Tuning a minibinder against a DUF2017 domain-containing protein

The target is a DUF2017 domain-containing protein.

Target sequence: MAAIDARGDDVVLGLEDNERSLMLTVFTDLAALLAEEEDEDGRPDSENWEARLGLVERPRPQDPALLRLLPDVDPLDEERSQEFRRLTEFDLKQAKAHNVRIVLNGLAKGPSITLNHDEVLAWMKGLNDLRLVLSVRLGIDTEEAQEEKYARREELEESEELTLTLYDFLTWIQDRLTTTLLSDLPGDDE

Starting binder: MRRRLLRKAEKILKILEKLMKISYEEYIEAFNAGDDEGARKAHFVYHEARDLKQIIKPVERRAKR

In silico complex, binder last:
Amino acid sequence: MAAIDARGDDVVLGLEDNERSLMLTVFTDLAALLAEEEDEDGRPDSENWEARLGLVERPRPQDPALLRLLPDVDPLDEERSQEFRRLTEFDLKQAKAHNVRIVLNGLAKGPSITLNHDEVLAWMKGLNDLRLVLSVRLGIDTEEAQEEKYARREELEESEELTLTLYDFLTWIQDRLTTTLLSDLPGDDE
Amino acid sequence: MRRRLLRKAEKILKILEKLMKISYEEYIEAFNAGDDEGARKAHFVYHEARDLKQIIKPVERRAKR
């Protein structure tokens, strides 16, 4: 059973072997999703065909989940949004990939993971990004859709139920890390 | 504890909402002025604040219940 405790300025996260393995798998998949464009050097045959047609859609990701992570920059001008996406998307993807790398590095250290505040922030952001990906794929982007999905949970197919269980687990970790970090912050009330 | 957590979350969310507004305005100004570096920086700040708001909002909701 996963556990999260504050220890001075640090946070200690304990994961069971199956929990850690699952997180390694899904964050590795997220890292791959974020890295696709950066590793392309124009070598795939399909990319050559699209380049020849002059119709390569550079501005918007085709995957709805990736689009949720990297939304349009200027809703007033679709062509300008596509141009801007090239300008700004690299920085966003790099930041998100960095957070995922911090999560993967922490997971590799073993069942007891000690995180400083910067690492907790990176974990919170990485978990949130993964949850956004899953929320698109589960169709729970709105409060109403989420409420209906949970109300009809017993009717879900096995794969969707497992995905929702993963979503719940990630939500729990994110909430616990966030709550722990907020409790450590000095405030006017304290 | 729950009341103090709620107050911290509300304060931070208010700051993030202001930061989102300011950074979006800076982004538009920089883009229109052809200041690519300024546009990239302002846009990055906007998205970071939005992501943090998404992370903290559920904590606020739970603390209210």
């Amino acid at each position: 059973m996963a556990a999260i405790d504050a220890r001075g300025d640090d946070v200690v996260l304990g994961l069971e072997d199956n929990e850690r393995s699952l997180m390694l798998t899904v964050f590795t998949d997220l890292a791959a999703l974020l890295a696709e464009e950066e590793d392309e050097d124009g070598r795939p045959d399909s990319e050559n065909w699209e380049a020849r047609l002059g119709l390569v859609e550079r501005p918007r990701p085709q995957d709805p989940a990736l689009l949720r992570l990297l939304p349009d920059v200027d809703p007033l001008d679709e062509e300008r949004s596509q141009e801007f996406r090239r300008l700004t998307e690299f920085d966003l993807k790099q930041a998100k990939a960095h957070n995922v790398r911090i999560v993967l590095n922490g997971l590799a250290k073993g069942p007891s993971i000690t995180l400083n505040h910067d690492e907790v922030l990176a974990w919170m952001k990485g978990l949130n990004d993964l949850r956004l990906v899953l929320s698109v794929r589960l169709g729970i982007d709105t409060e109403e859709a989420q409420e209906e999905k949970y109300a009809r949970r017993e009717e879900l197919e096995e794969s969707e139920e497992l995905t929702l269980t993963l979503y719940d687990f990630l939500t729990w970790i994110q909430d616990r890390l966030t709550t722990t970090l907020l409790s450590d912050l000095p405030g006017d009330d304290e | 504890m729950r009341r103090r957590l709620l107050r911290k979350a509300e304060k931070i969310l208010k700051i993030l909402e202001k930061l989102m507004k300011i950074s979006y305005e800076e982004y538009i100004e920089a883009f229109n002025a052809g200041d690519d570096e300024g546009a990239r920086k302002a846009h990055f700040v906007y998205h970071e604040a939005r992501d943090l708001k998404q992370i903290i909002k559920p904590v606020e909701r739970r603390a209210k219940r």

Every structure and binding outcome here is a computed prediction, and nothing has been measured.

Round 1 tries R7→F/Y27→P/E48→R/R61→K on the starting binder, the first parent, and binding would probably be badly compromised. On the binder's first helix, R7 gives up a salt bridge to the target's D189, and position 27 goes from packing on target V73 and F84 to grazing F84. Proline may also distort that helix. On the second helix, E48→R replaces a salt bridge to target K125 with two positive charges side by side. Any of these could hurt, and the parent stays.

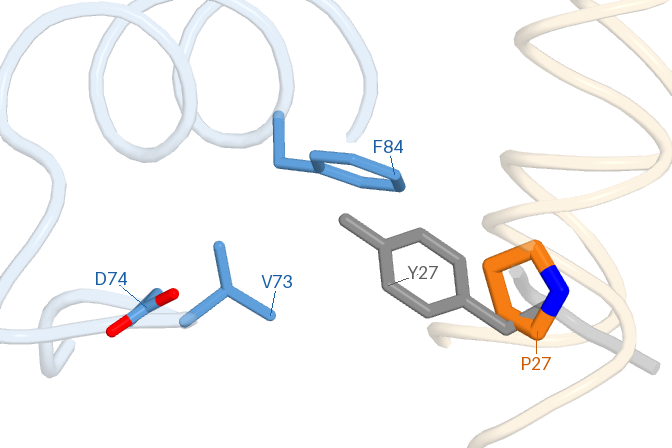
Binder swap Y27→P near target V73, D74 and F84, with the old side chain gray, the new one orange and target residues blue. Throughout, dashed lines are the polar contacts of just the one model drawn; the text counts only contacts that most of the models share.

Round 2 is L5→M/K11→N/Y24→I/L52→A, and per the model, binding moves sharply downward. The binder's L5 sits against target T179 and L182, while methionine holds only L182. Neutral N11 drops the salt bridge to target D188, and alanine at 52 is too short to rest on target K125. Position 24 has no steady contact either way. Binder I56 picks up target L182, but the scattered losses appear to outweigh that.

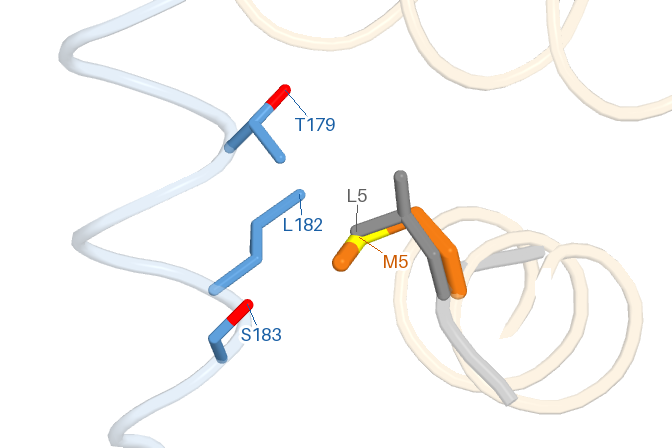
Binder swap L5→M beside target T179, L182 and S183.

For the round 3 variant, A39→I/E48→S, predicted affinity declines. Isoleucine at 39, in the second helix, reaches the target's hydrophobic F84 and L87, where alanine had no steady contact. Serine at 48, however, barely reaches target K125. My reading is that the new packing does not pay for the lost salt bridge, though neither swap is tested alone.

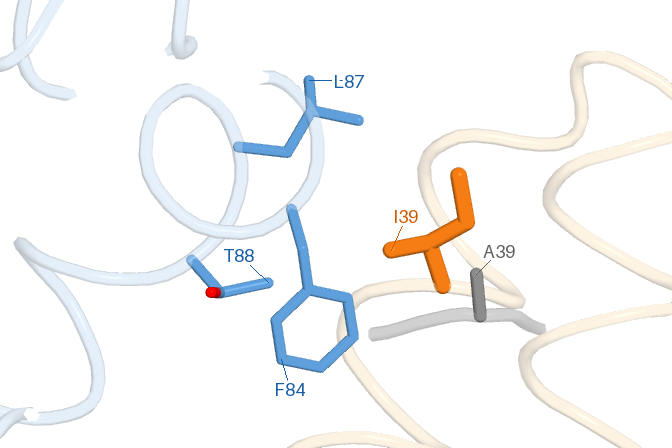
Binder swap A39→I with target F84, L87 and T88.

With K8→V/E48→A in round 4, binding would probably be much weaker. The binder's K8 hydrogen-bonds to the backbone of target L182, S183 and L185, where a helix runs out into a loop. Exposed carbonyls at a helix end are natural partners for lysine, and valine's side chain has no donor to offer them. Alanine at 48 loses target K125 altogether, so both polar anchors go at once.

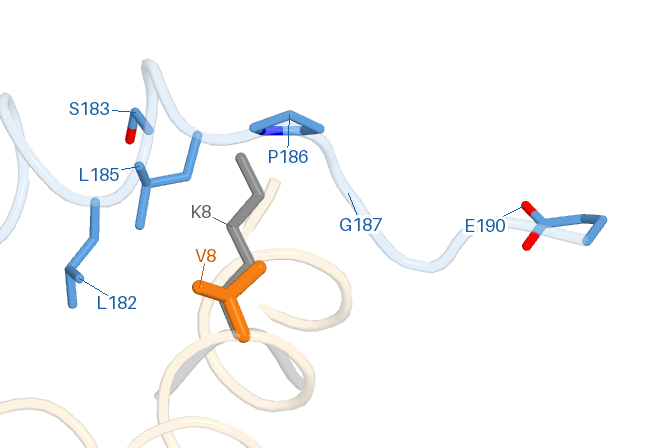
Binder swap K8→V against target L182, S183, L185, P186, G187 and E190.

Round 5 brings R7→N/F31→E/R40→Y/R61→H, and modelled binding falls steeply. Some of the new contacts look attractive: binder E31 forms a salt bridge with target R80, and binder Y40 packs on target T88 and D91, hydrogen-bonding to the latter. The price is F31's packing on target F84, R40's on L87 and R7's salt bridge to D189. H61 has no steady partner. Polar contacts must compete with water, so they may be a poor exchange for hydrophobic packing here.

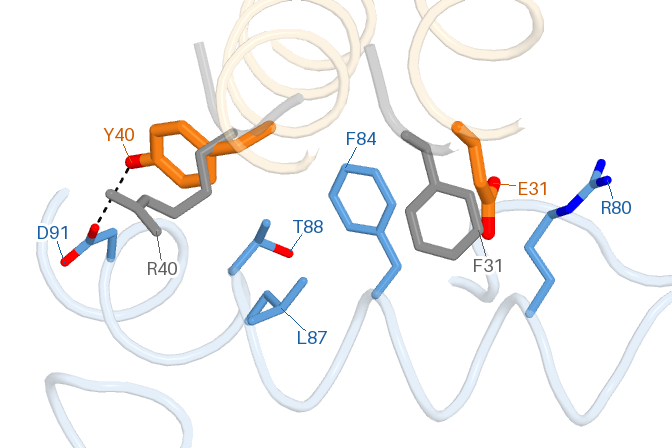
Binder swaps R40→Y and F31→E among target R80, F84, L87, T88 and D91.

For L5→H/R61→Y in round 6, predicted affinity drops heavily. Histidine at 5 keeps target T179 but loses L182, and the nearby binder K8 loses its hydrogen bond to the target's S183 backbone. Position 61 only brushes the target before and after. That makes the polar ring at 5 the likelier culprit, as it replaces a leucine-against-leucine contact.

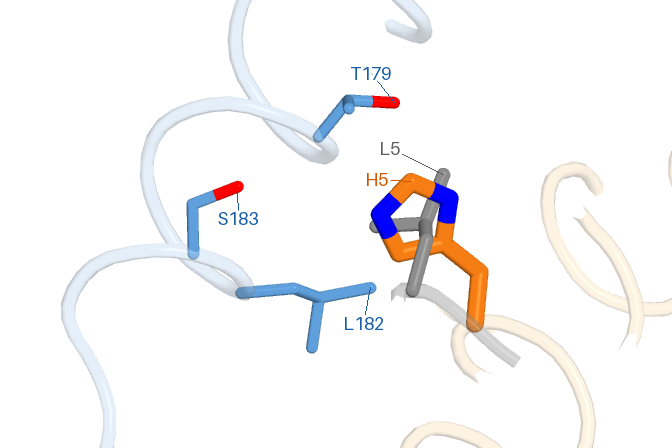
Binder swap L5→H next to target T179, L182 and S183.

Round 7 makes K11→R/Y27→N/F31→Y/R50→L, and binding would probably be compromised. R11 preserves the salt bridge to target D188. N27 hydrogen-bonds to target R80 and keeps F84 but lets go of V73, while Y31 packs on target E83 as well as F84. L50 loses a marginal touch on target P71. Binder D36 also ends up near target E83, acid against acid. That repulsion and the lost V73 packing are plausible costs.

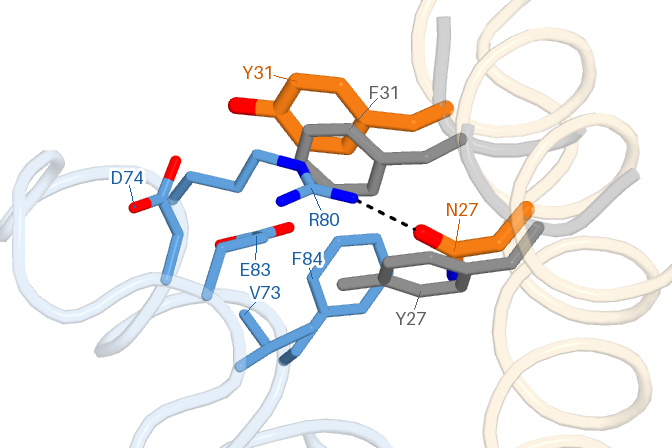
Binder swaps F31→Y and Y27→N around target V73, D74, R80, E83 and F84.

Round 8 is A39→R/D51→N, and computed binding moves downward. The binder's D51 forms a salt bridge with target K96 but also lies near the like-charged D129. Asparagine removes both interactions, instead packing on target K125 and hydrogen-bonding to N128. R39 only skims target L87, and binder D36 and R40 both come off that leucine. The salt bridge may be worth its awkward neighbor, or the bulky arginine may disturb the L87 patch.

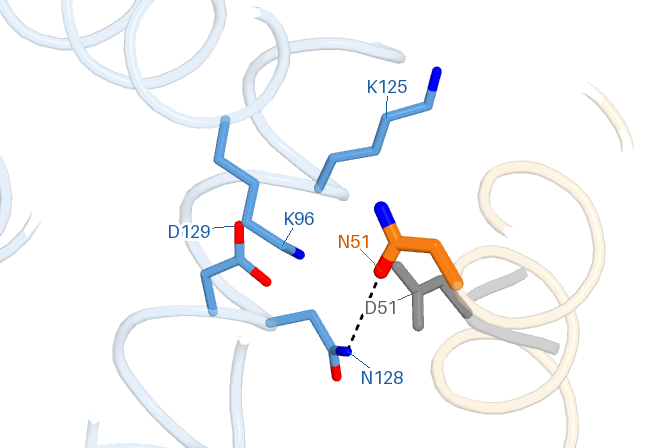
Binder swap D51→N amid target K96, K125, N128 and D129.

For round 9's M1→K/L5→I/F31→V/R40→L, predicted affinity declines a great deal. Even isoleucine at 5 loses target L182, suggesting that shape matters along with hydrophobicity. V31 no longer reaches target F84, L40 leaves target L87 and scarcely meets D91, and K1 loses a faint contact with target S183. Packing thus thins at both ends of the interface, and a new salt bridge from binder R7 to target E190 does not rescue the design.

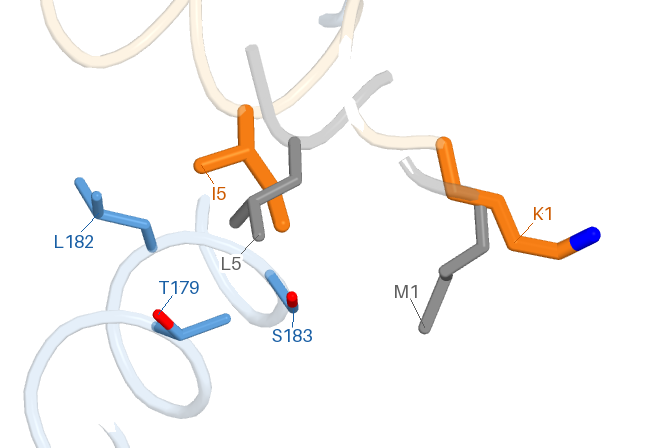
Binder swaps L5→I and M1→K near target T179, L182 and S183.

With D51→S/I55→T in round 10, binding would probably suffer severely. The binder's I55, in the second helix, nestles among target M124, K125, N128, Q174 and T178. The smaller, more polar threonine loses K125 and T178, while serine at 51 gives up the salt bridge to target K96. The two positions are a helical turn apart, so the swaps likely loosen the same central patch. The starting binder is still the parent.

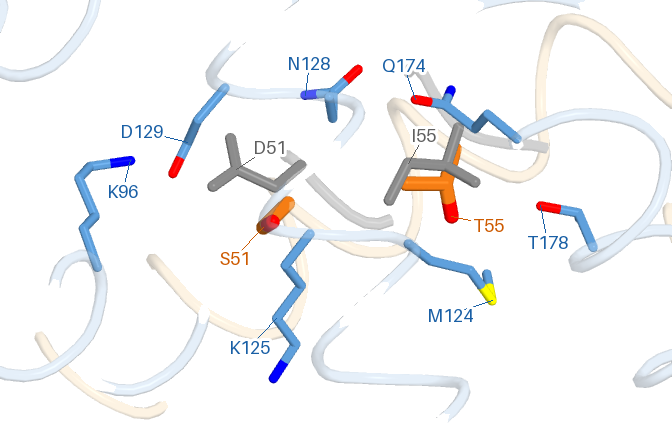
Binder swaps I55→T and D51→S with target K96, M124, K125, N128, D129, Q174 and T178.

Round 11 tries I56→V/R61→K, and per the model, binding moves upward. Valine at 56 grazes target T178 and L182 just as isoleucine did. Near the binder's C-terminus, K61 turns a glancing contact with target E143 into a salt bridge, and binder R62 gains a hydrogen bond to target T179. The trimmed side chain may let the helix settle a little differently. K61 made no such bridge in round 1, so the credit stays with the pair. This design becomes the parent.

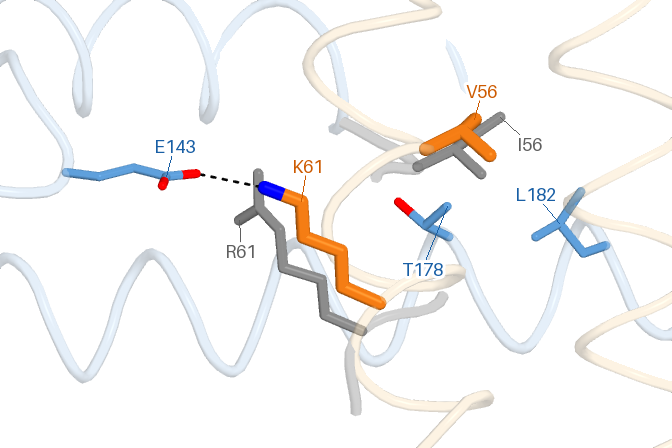
Binder swaps I56→V and R61→K with target E143, T178 and L182.

For F31→Y/H43→W/Q54→L/R62→N in round 12, predicted affinity declines from the new parent. Tryptophan at 43 extends that position's packing from target T88 to V73 and F84, and Y31 trades target L87 for R80 while keeping E83. Meanwhile L54 cannot make glutamine's hydrogen bond to target N128, and the short, neutral N62 loses both the salt bridge to target D175 and the hydrogen bond to T179. Those polar links seem to count for more than the extra aromatic surface.

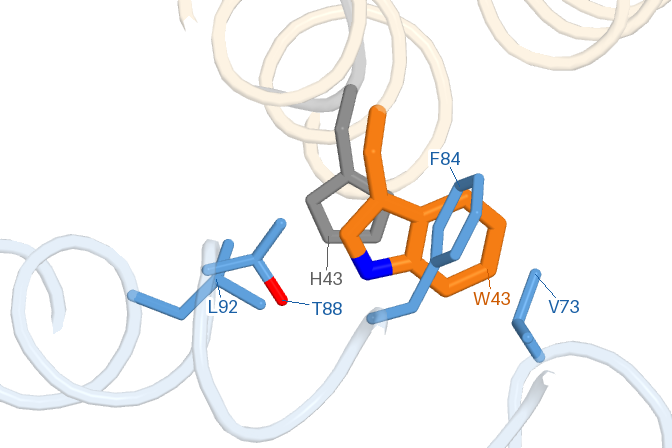
Binder swap H43→W facing target V73, F84, T88 and L92.

Round 13 is R7→H/I55→Q, and binding would probably be far poorer. The model cannot place this binder on the target with any confidence, so there are no new contacts to interpret. In the parent, R7 only brushes target D188, whereas I55 fills the site lined by target M124, K125, N128, Q174 and T178. I suspect the polar glutamine, which would fit the result with threonine in round 10.

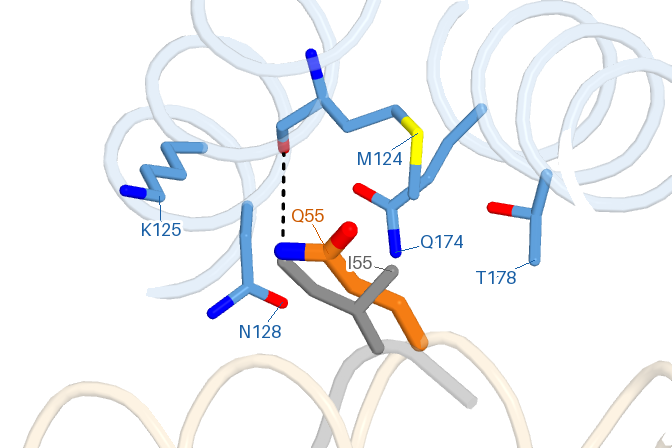
Binder swap I55→Q at target M124, K125, N128, Q174 and T178.

Round 14 makes K11→R/I12→V/D35→N/H43→N, and modelled binding goes up. R11 forms a salt bridge with target D188, which K11 does not hold steadily in this parent. V12 keeps target L182 and releases L185, which binder K8 now packs against. N43 stays on target T88 as histidine did, and binder F31 gains target R80. N35, in the binder's loop, has no steady contact, though shedding a negative charge could help against this acidic target. R11 also appeared in the weaker round 7 design, so it is no guarantee alone. All four swaps carry into the new parent.

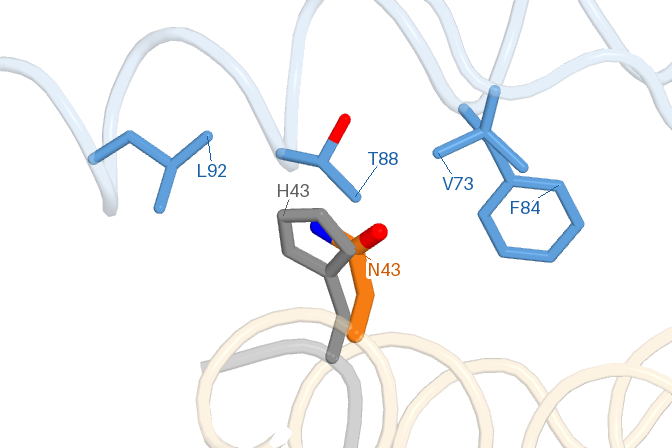
Binder swap H43→N facing target V73, F84, T88 and L92.

For L5→A/A9→G in round 15, predicted affinity falls a long way. Alanine at 5 keeps target T179 but loses L182. On the other helix, binder V59 also loses L182, and R62 loses its hydrogen bond to T179. Glycine at 9 barely meets L182, as before, but may destabilize the first helix. L5 plausibly helps seat both helices on this part of the target, and the parent is kept.

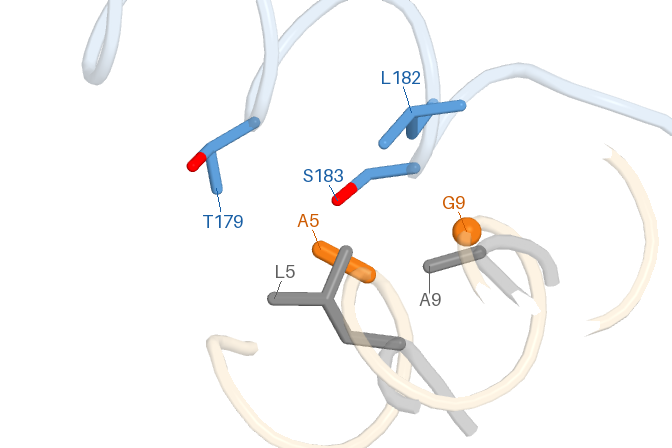
Binder swaps L5→A and A9→G beside target T179, L182 and S183.

The best design overall is the one from round 14, carrying K11→R/I12→V/D35→N/H43→N/I56→V/R61→K. Its predicted binding is far better than the start's, and its modelled interface is confident.

Final binder: MRRRLLRKAERVLKILEKLMKISYEEYIEAFNAGNDEGARKANFVYHEARDLKQIVKPVEKRAKR

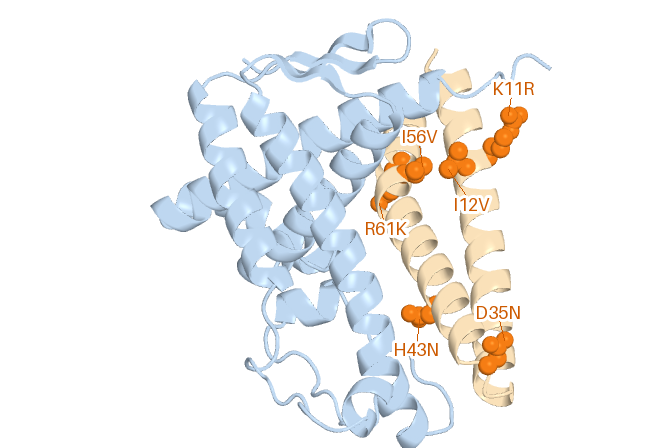
The final complex, with the target pale blue, the binder pale orange and side chains that differ from the start as orange spheres.

So what does this target want? Every swap came with others, so the position-level lessons are inferences. The predictions favor isoleucine at binder position 55, in the site around target M124 and T178, and leucine at 5, on target T179 and L182, with V12 and V59 also covering L182. Every design that replaced L5 or I55 is predicted to be far worse. At the other end, they favor the binder's aromatic Y27 and F31 over target V73 and F84, with F44 and H47 on target L92 and R40 on L87. A small polar asparagine appears sufficient at 43.

Around that packing, the predictions favor matched charges: binder E48 and D51 against target K125 and K96, arginines at 4, 7 and 11 toward the target's acidic D188 and D189, and R62 against D175. Binder K8 supplies hydrogen bonds to the target backbone at S183 and L185, and Q54 supplies one to target N128. K61 is less certain, since its salt bridge to target E143 is not among the final design's steady contacts.

The predictions argue against polar side chains at binder positions 5 and 55, removing the acids at 48 and 51, proline or glycine in the first helix, and giving up established anchors for new contacts elsewhere. The gains come from modest swaps that leave the main anchors in place.